Q: What surface of the target does the binder cover?

A: A mostly helical patch of a DUF721 domain-containing protein from Chlamydiia, where hydrophobic side chains lie beside charged ones. The binder is a nanobody. All structures and binding outcomes here are predictions, with no affinity measurements behind them.

Q: The target sequence is MKRIPKSYDGNKPTSRQLKDLLPEIMTKINGKIDESPIEVLEAWAQIVGPKISKMARAVSFESGVLKVKVENSTLYSLLTLHEKERLLGEMRKQFPKVKIRNILFRIG

The starting nanobody, our first incumbent, is QVQLVESGGGLVRTGGSLRLSCAASGSISSDSIFKWYRQAPGLQREWIATIASEDIVLYASSVEGRFTGSRENEETVYLYLNNLEPEDTAVYYCEVYVDSTGQNYWGQGTQVTVSS

How are residues numbered?

A: Sequentially along each chain, not by an antibody scheme. Mutations are always in the binder, and each step builds on the incumbent, the best design so far.

Q: Leu58 in CDR2 rests against target Ile52 and Glu83. If Leu58Lys were made, would binding suffer?

A: Yes, predicted binding would suffer badly. No reliable pose emerges. Lysine could pair with glutamate, but burying its charge among hydrophobic residues probably costs too much.

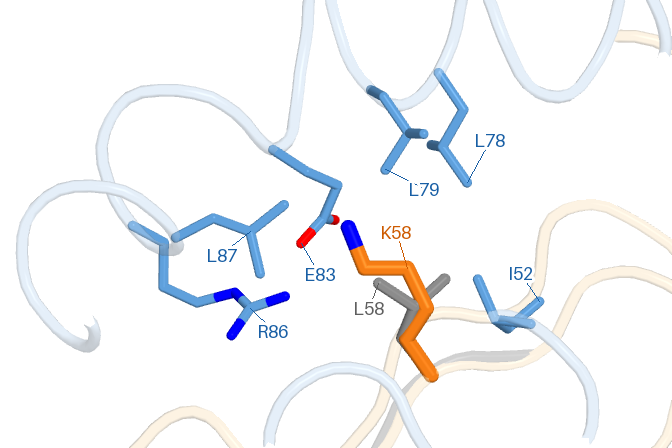
Leu58Lys laid onto the incumbent's pose near target Ile52 and Glu83, with the old side chain gray, the new orange and target residues blue. Each close-up shows one of several predicted models, with close polar atoms joined by dashes; the text counts only contacts that most of the models share.

Q: Lys35 in CDR1 forms a salt bridge with target Glu83 and hydrogen-bonds to the backbone of target His82. Asp55 pairs with target Lys51. Is Lys35His/Asp55Met a stronger binder?

A: No, it is predicted to be far weaker, with no dependable pose. Removing two charge pairs is the likely cause, though their shares cannot be separated.

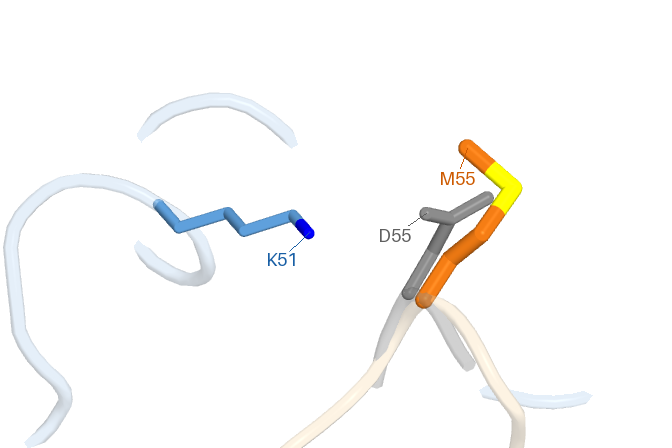
Asp55Met overlaid on the incumbent's pose beside target Lys51.

Q: Ile56 lies against target Thr74 and Leu75. Is Ile56Asn/Leu58Phe, which also replaces the leucine touching target Ile52 and Glu83, harmful or helpful?

A: Very harmful, by prediction, and the binder's placement becomes uncertain. A polar amide may suit the hydrophobic patch poorly, the ring may be too bulky, or both.

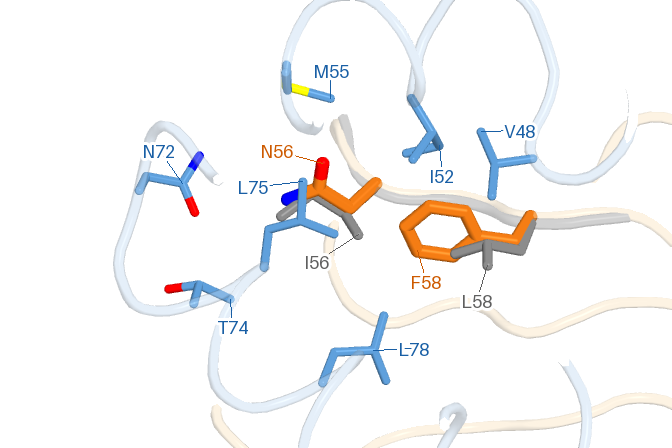
Ile56Asn/Leu58Phe overlaid on the incumbent's pose near target Ile52, Thr74 and Leu75.

Q: Glu54 has no steady contact. What happens with Glu54Gln/Leu58Met, again changing the residue against target Ile52 and Glu83?

A: Binding probably stays level. Gln54 grazes target Lys51, while Met58 keeps both contacts and adds target Val48, Leu79 and Leu87. Flexible methionine seems to fit, but wider contact brings this pair no gain.

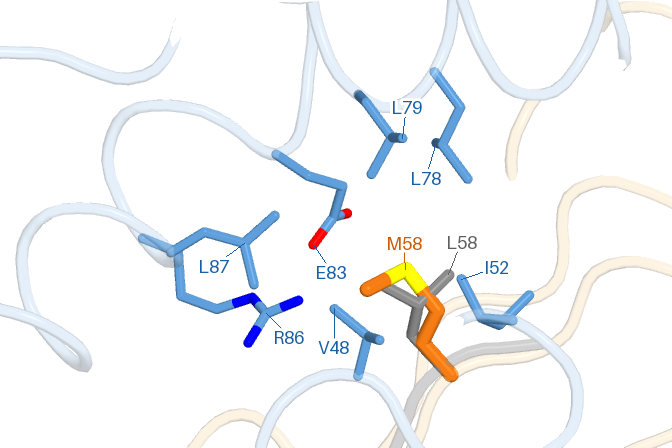
Leu58Met among target Val48, Ile52, Leu79, Glu83 and Leu87.

Q: Does Lys35Arg/Ile56Tyr, enlarging the residues that meet target His82 and Glu83, and Thr74 and Leu75, weaken or strengthen the association?

A: It weakens the modelled association. The old contacts persist and Tyr56 hydrogen-bonds to target Asn72, but the pose shifts and Leu58 leaves target Glu83. Arg35 also approaches target Arg86, so repulsion and bulk may both contribute.

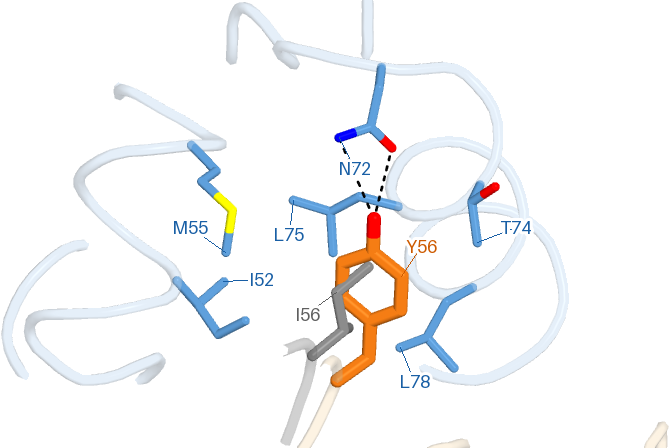
Ile56Tyr near target Asn72, Thr74 and Leu75.

Q: Asp55 pairs with target Lys51, and Leu58 meets target Ile52 and Glu83. With Asp55Glu/Leu58Met, would binding suffer?

A: No, it is expected to hold steady. Glu55 has a backbone hydrogen bond to target Lys51 instead of the salt bridge, and Met58 again reaches further. That salt bridge appears dispensable here.

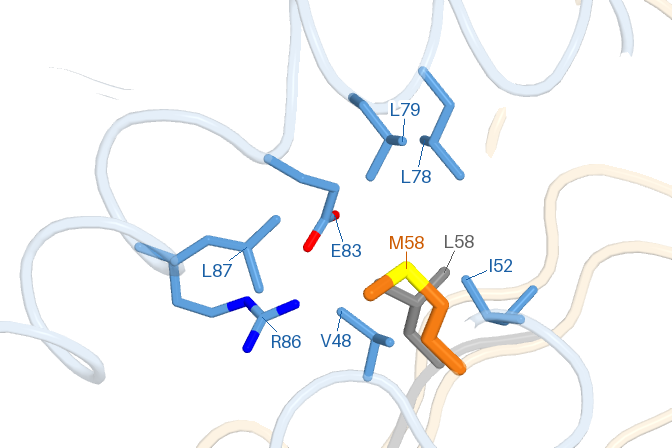
Leu58Met with target Val48, Ile52, Leu79 and Leu87.

Q: Is Ile56Val/Leu58Met, which trims the side chain on target Thr74 and Leu75 and swaps the one on target Ile52 and Glu83, a stronger binder?

A: No, it is computed to be weaker, without a trustworthy pose. Since methionine was tolerated before, suspicion falls on valine, which may be one carbon short of filling the space.

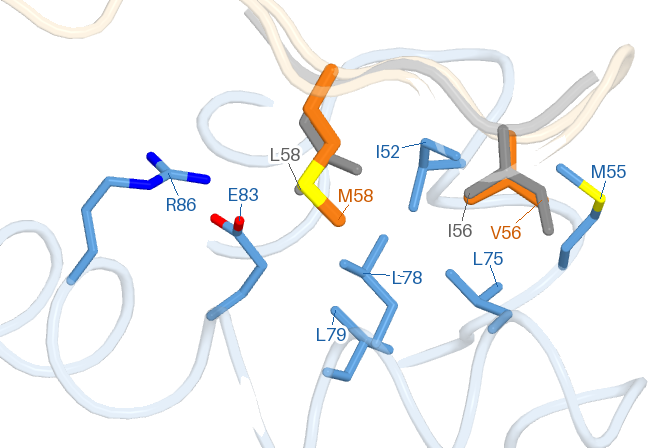
Ile56Val/Leu58Met near target Ile52, Leu75 and Leu78.

Q: Thr50 in CDR2 touches target Leu78 and Glu83 and hydrogen-bonds to the latter. Is Thr50Asn/Asp55Leu, also removing the partner of target Lys51, harmful or helpful?

A: Severely harmful in the model, which settles on no pose. Threonine offers a methyl for packing and a hydroxyl for bonding, which asparagine may not reproduce. Leu55 could also be responsible.

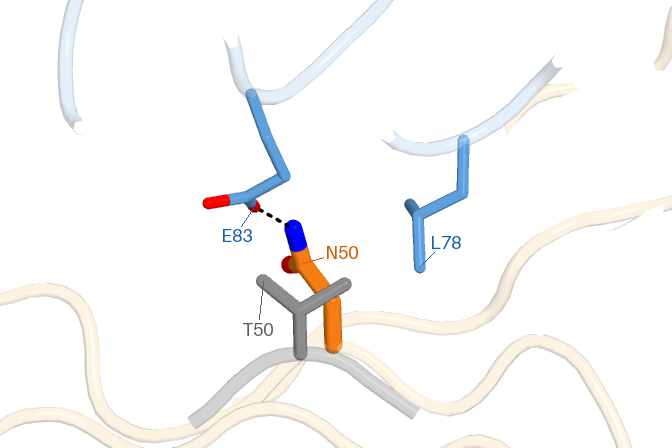
Thr50Asn beside target Leu78 and Glu83.

Q: Ser53 in CDR2 makes no consistent contact. What happens when the binder carries Ser53Asn?

A: Binding probably improves, and this becomes the incumbent. Asn53 only brushes target Thr74, and binder Ala52 loses contact with target Leu78. The contacts do not explain the gain; asparagine may favor a useful loop shape.

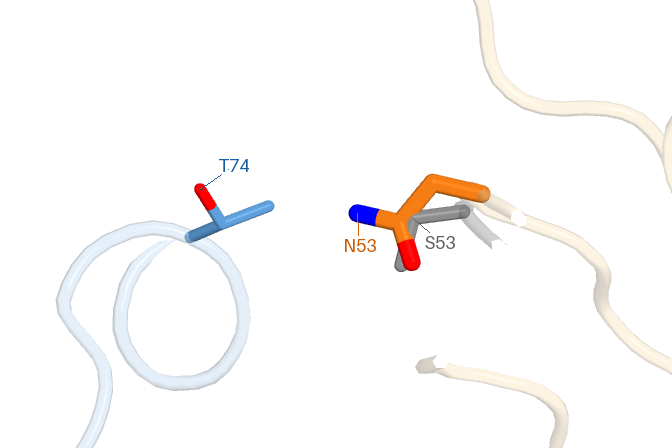
Ser53Asn beside target Thr74.

Q: With Asn53 carried forward, Leu58 rests on target Ile52 alone. Does Leu58Phe weaken or strengthen the association?

A: It greatly weakens the predicted association. The ring reaches target Val48, Ile52, Leu75, Leu78 and Leu79, but Thr50 loses target Leu78, and a backbone hydrogen bond to target Lys51 passes from Asp55 to Glu54. Its bulk probably displaces neighboring residues.

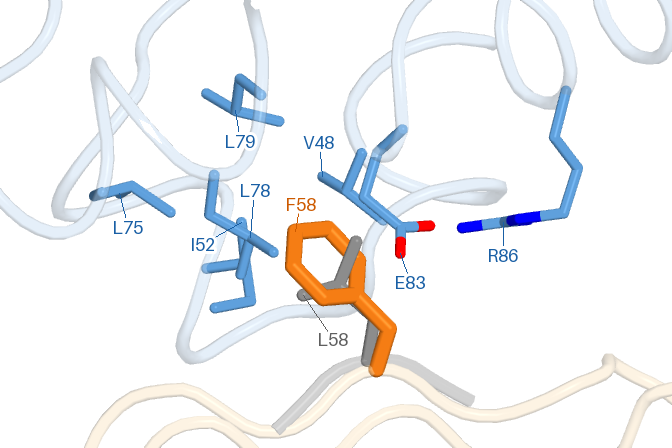
Leu58Phe among target Val48, Ile52, Leu75, Leu78 and Leu79.

Q: Ile33 in CDR1 contacts target Leu78 and His82, and Leu58 contacts target Ile52. With Ile33Val/Leu58Met, would binding suffer?

A: Yes, predicted binding would suffer. Val33 keeps both partners, Met58 spreads out as before, and binder Ala52 regains target Leu78. These contacts offer no clear explanation.

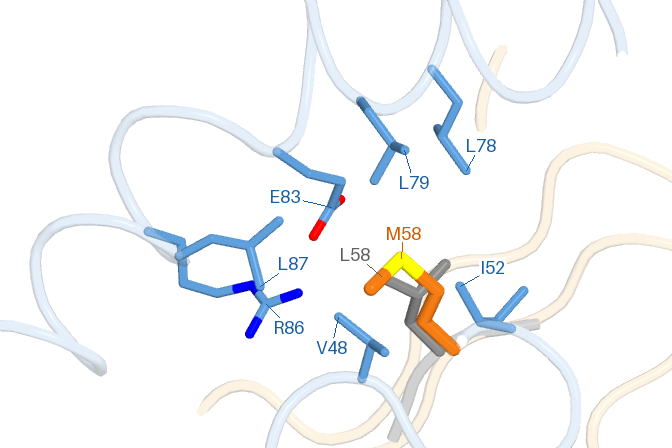
Leu58Met near target Ile52, Leu79, Glu83 and Leu87.

Q: Ile56 still sits on target Thr74 and Leu75. Is Ile56Tyr alone a stronger binder?

A: No, it is modelled as much weaker. Tyrosine adds target Ile52 and Met55 and a hydrogen bond to target Asn72, while Leu58 moves from target Ile52 to Val48. The ring seems to crowd the leucine out of place.

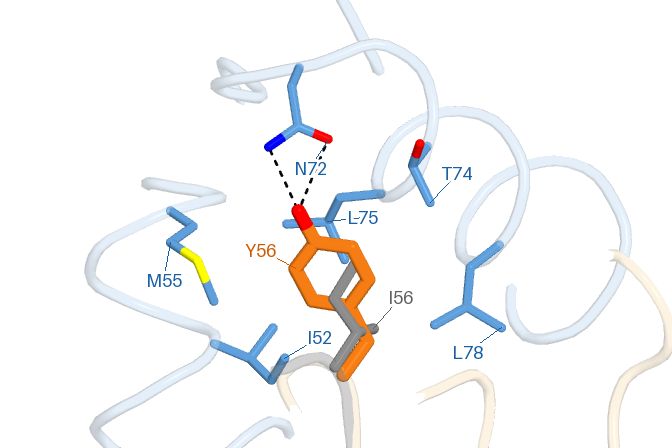
Ile56Tyr among target Ile52, Met55, Asn72, Thr74 and Leu75.

Q: Is Ile56Leu/Leu58Ile, exchanging the residues on target Thr74 and Leu75 and on target Ile52, harmful or helpful?

A: Predicted to be very harmful, leaving no convincing pose. Size and hydrophobicity are unchanged, so branching probably matters at one or both positions.

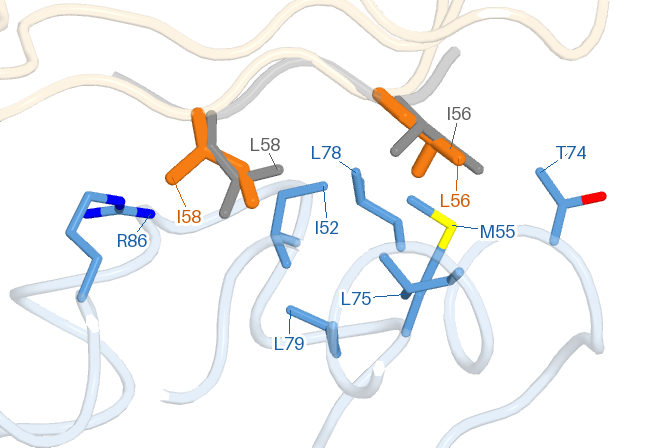
Ile56Leu/Leu58Ile near target Ile52, Thr74 and Leu75.

Q: Ile33 meets target Leu78 and His82, while Val57 skims target Ile52. What happens with Ile33Val/Val57Ile?

A: Binding probably stays level. Both positions keep their contacts, and binder Ala52 regains target Leu78. Valine seems adequate at 33 in this pairing.

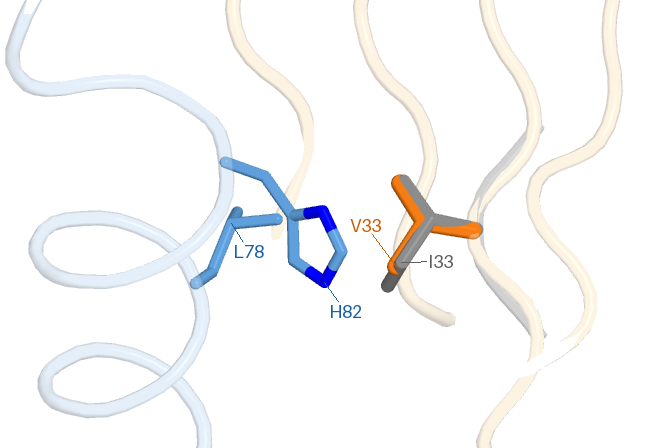
Ile33Val against target Leu78 and His82.

Q: Tyr97 in CDR3 lies against target His82. Does Tyr97Leu weaken or strengthen the association?

A: It weakens the computed association. Leucine hardly reaches the histidine, suggesting that the broad aromatic ring supplies useful packing.

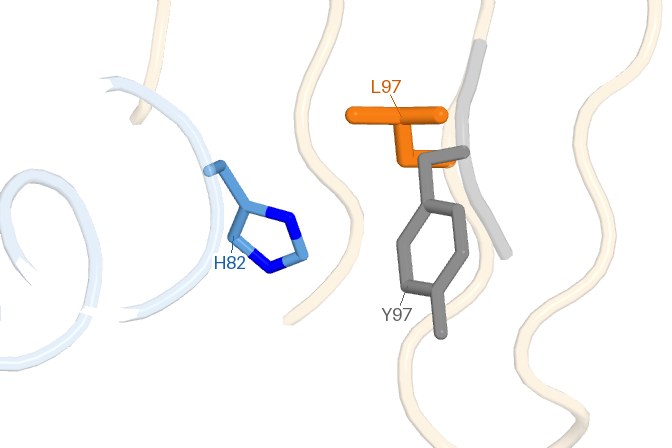
Tyr97Leu beside target His82.

Q: Glu54 now grazes target Lys51, and Val57 grazes target Ile52. With Glu54Asp/Val57Ile, would binding suffer?

A: No, predicted binding would actually improve, making this the incumbent. Asp54 has no steady contact, Ile57 still only skims target Ile52, and Asp55 loses its backbone hydrogen bond to target Lys51. Contacts do not account for the gain, and neither mutation is tested alone.

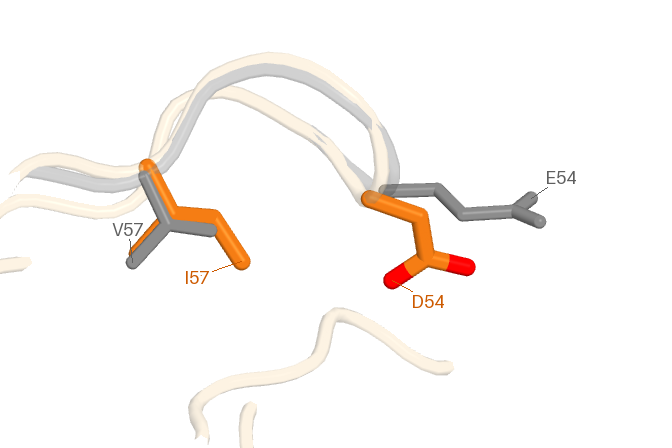
Glu54Asp/Val57Ile, with no target residue close enough to draw.

Q: On that background, is Ile33Ala/Ile56Thr a stronger binder? The isoleucines cover target Leu78 and His82, and Thr74 and Leu75, respectively.

A: No, it is expected to be far weaker, and no firm pose is found. Both mutations remove hydrophobic surface, probably leaving too little packing.

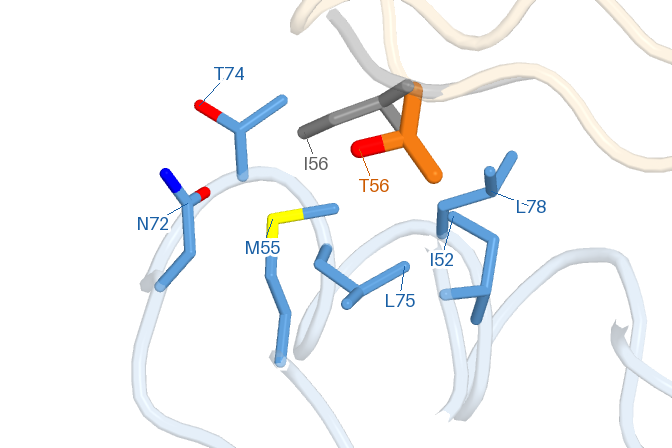
Ile56Thr overlaid on the incumbent's pose near target Thr74 and Leu75.

Q: Ile33 and Tyr97 both contact target His82, and Ile33 also meets target Leu78. Is Ile33Arg/Tyr97Ile harmful or helpful?

A: Strongly harmful, by prediction. Those contacts survive, Arg33 hydrogen-bonds to target Ser77, binder Asp99 bonds to target His82, and binder Ala52 touches target Leu78. Losing the ring or placing charge beside leucine may outweigh these additions.

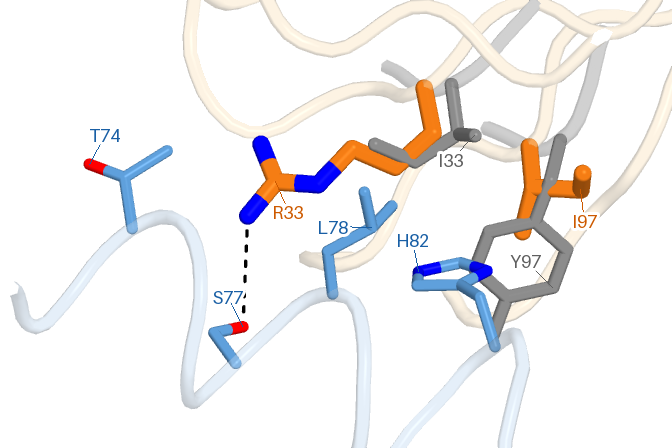
Ile33Arg/Tyr97Ile near target Ser77, Leu78 and His82.

Q: Which design is best overall?

A: The one carrying Ser53Asn/Glu54Asp/Val57Ile, predicted to bind far better than the start, with a confidently modelled interface: QVQLVESGGGLVRTGGSLRLSCAASGSISSDSIFKWYRQAPGLQREWIATIANDDIILYASSVEGRFTGSRENEETVYLYLNNLEPEDTAVYYCEVYVDSTGQNYWGQGTQVTVSS

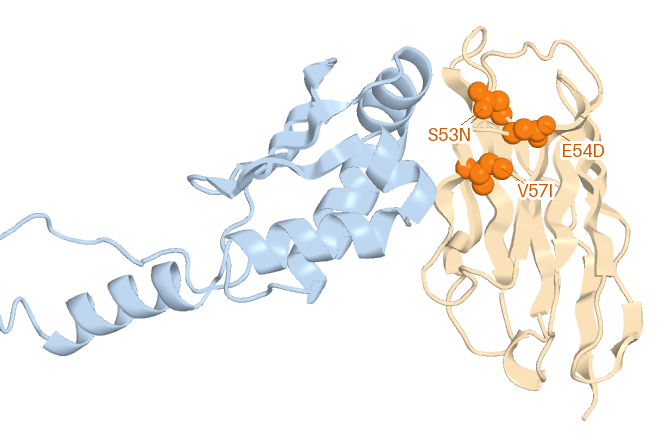
The final complex, with the target pale blue, the binder pale orange and side chains differing from the start as orange spheres.

Q: What does this target want from a binder?

A: The predictions favor closely fitted aliphatic side chains: Ile56 on target Thr74 and Leu75, Leu58 on target Ile52, and Ile33 on target Leu78 and His82. Methionine at 58 and valine at 33 are tolerated in some pairings, though not together. Aromatic Tyr97 suits target His82, while Lys35 and Thr50 give target Glu83 a positive charge and a hydroxyl, although those two are changed only alongside other mutations. Framework Trp47 rests on target Arg86 and is untested.

The predictions disfavor rings at 56 or 58, lysine at 58, and pairs that shrink, rebranch or add polarity to these hydrophobic anchors. Extra contacts do not guarantee better predicted binding. The gains come from conservative CDR2 mutations at positions that scarcely touch the target, with the anchors kept.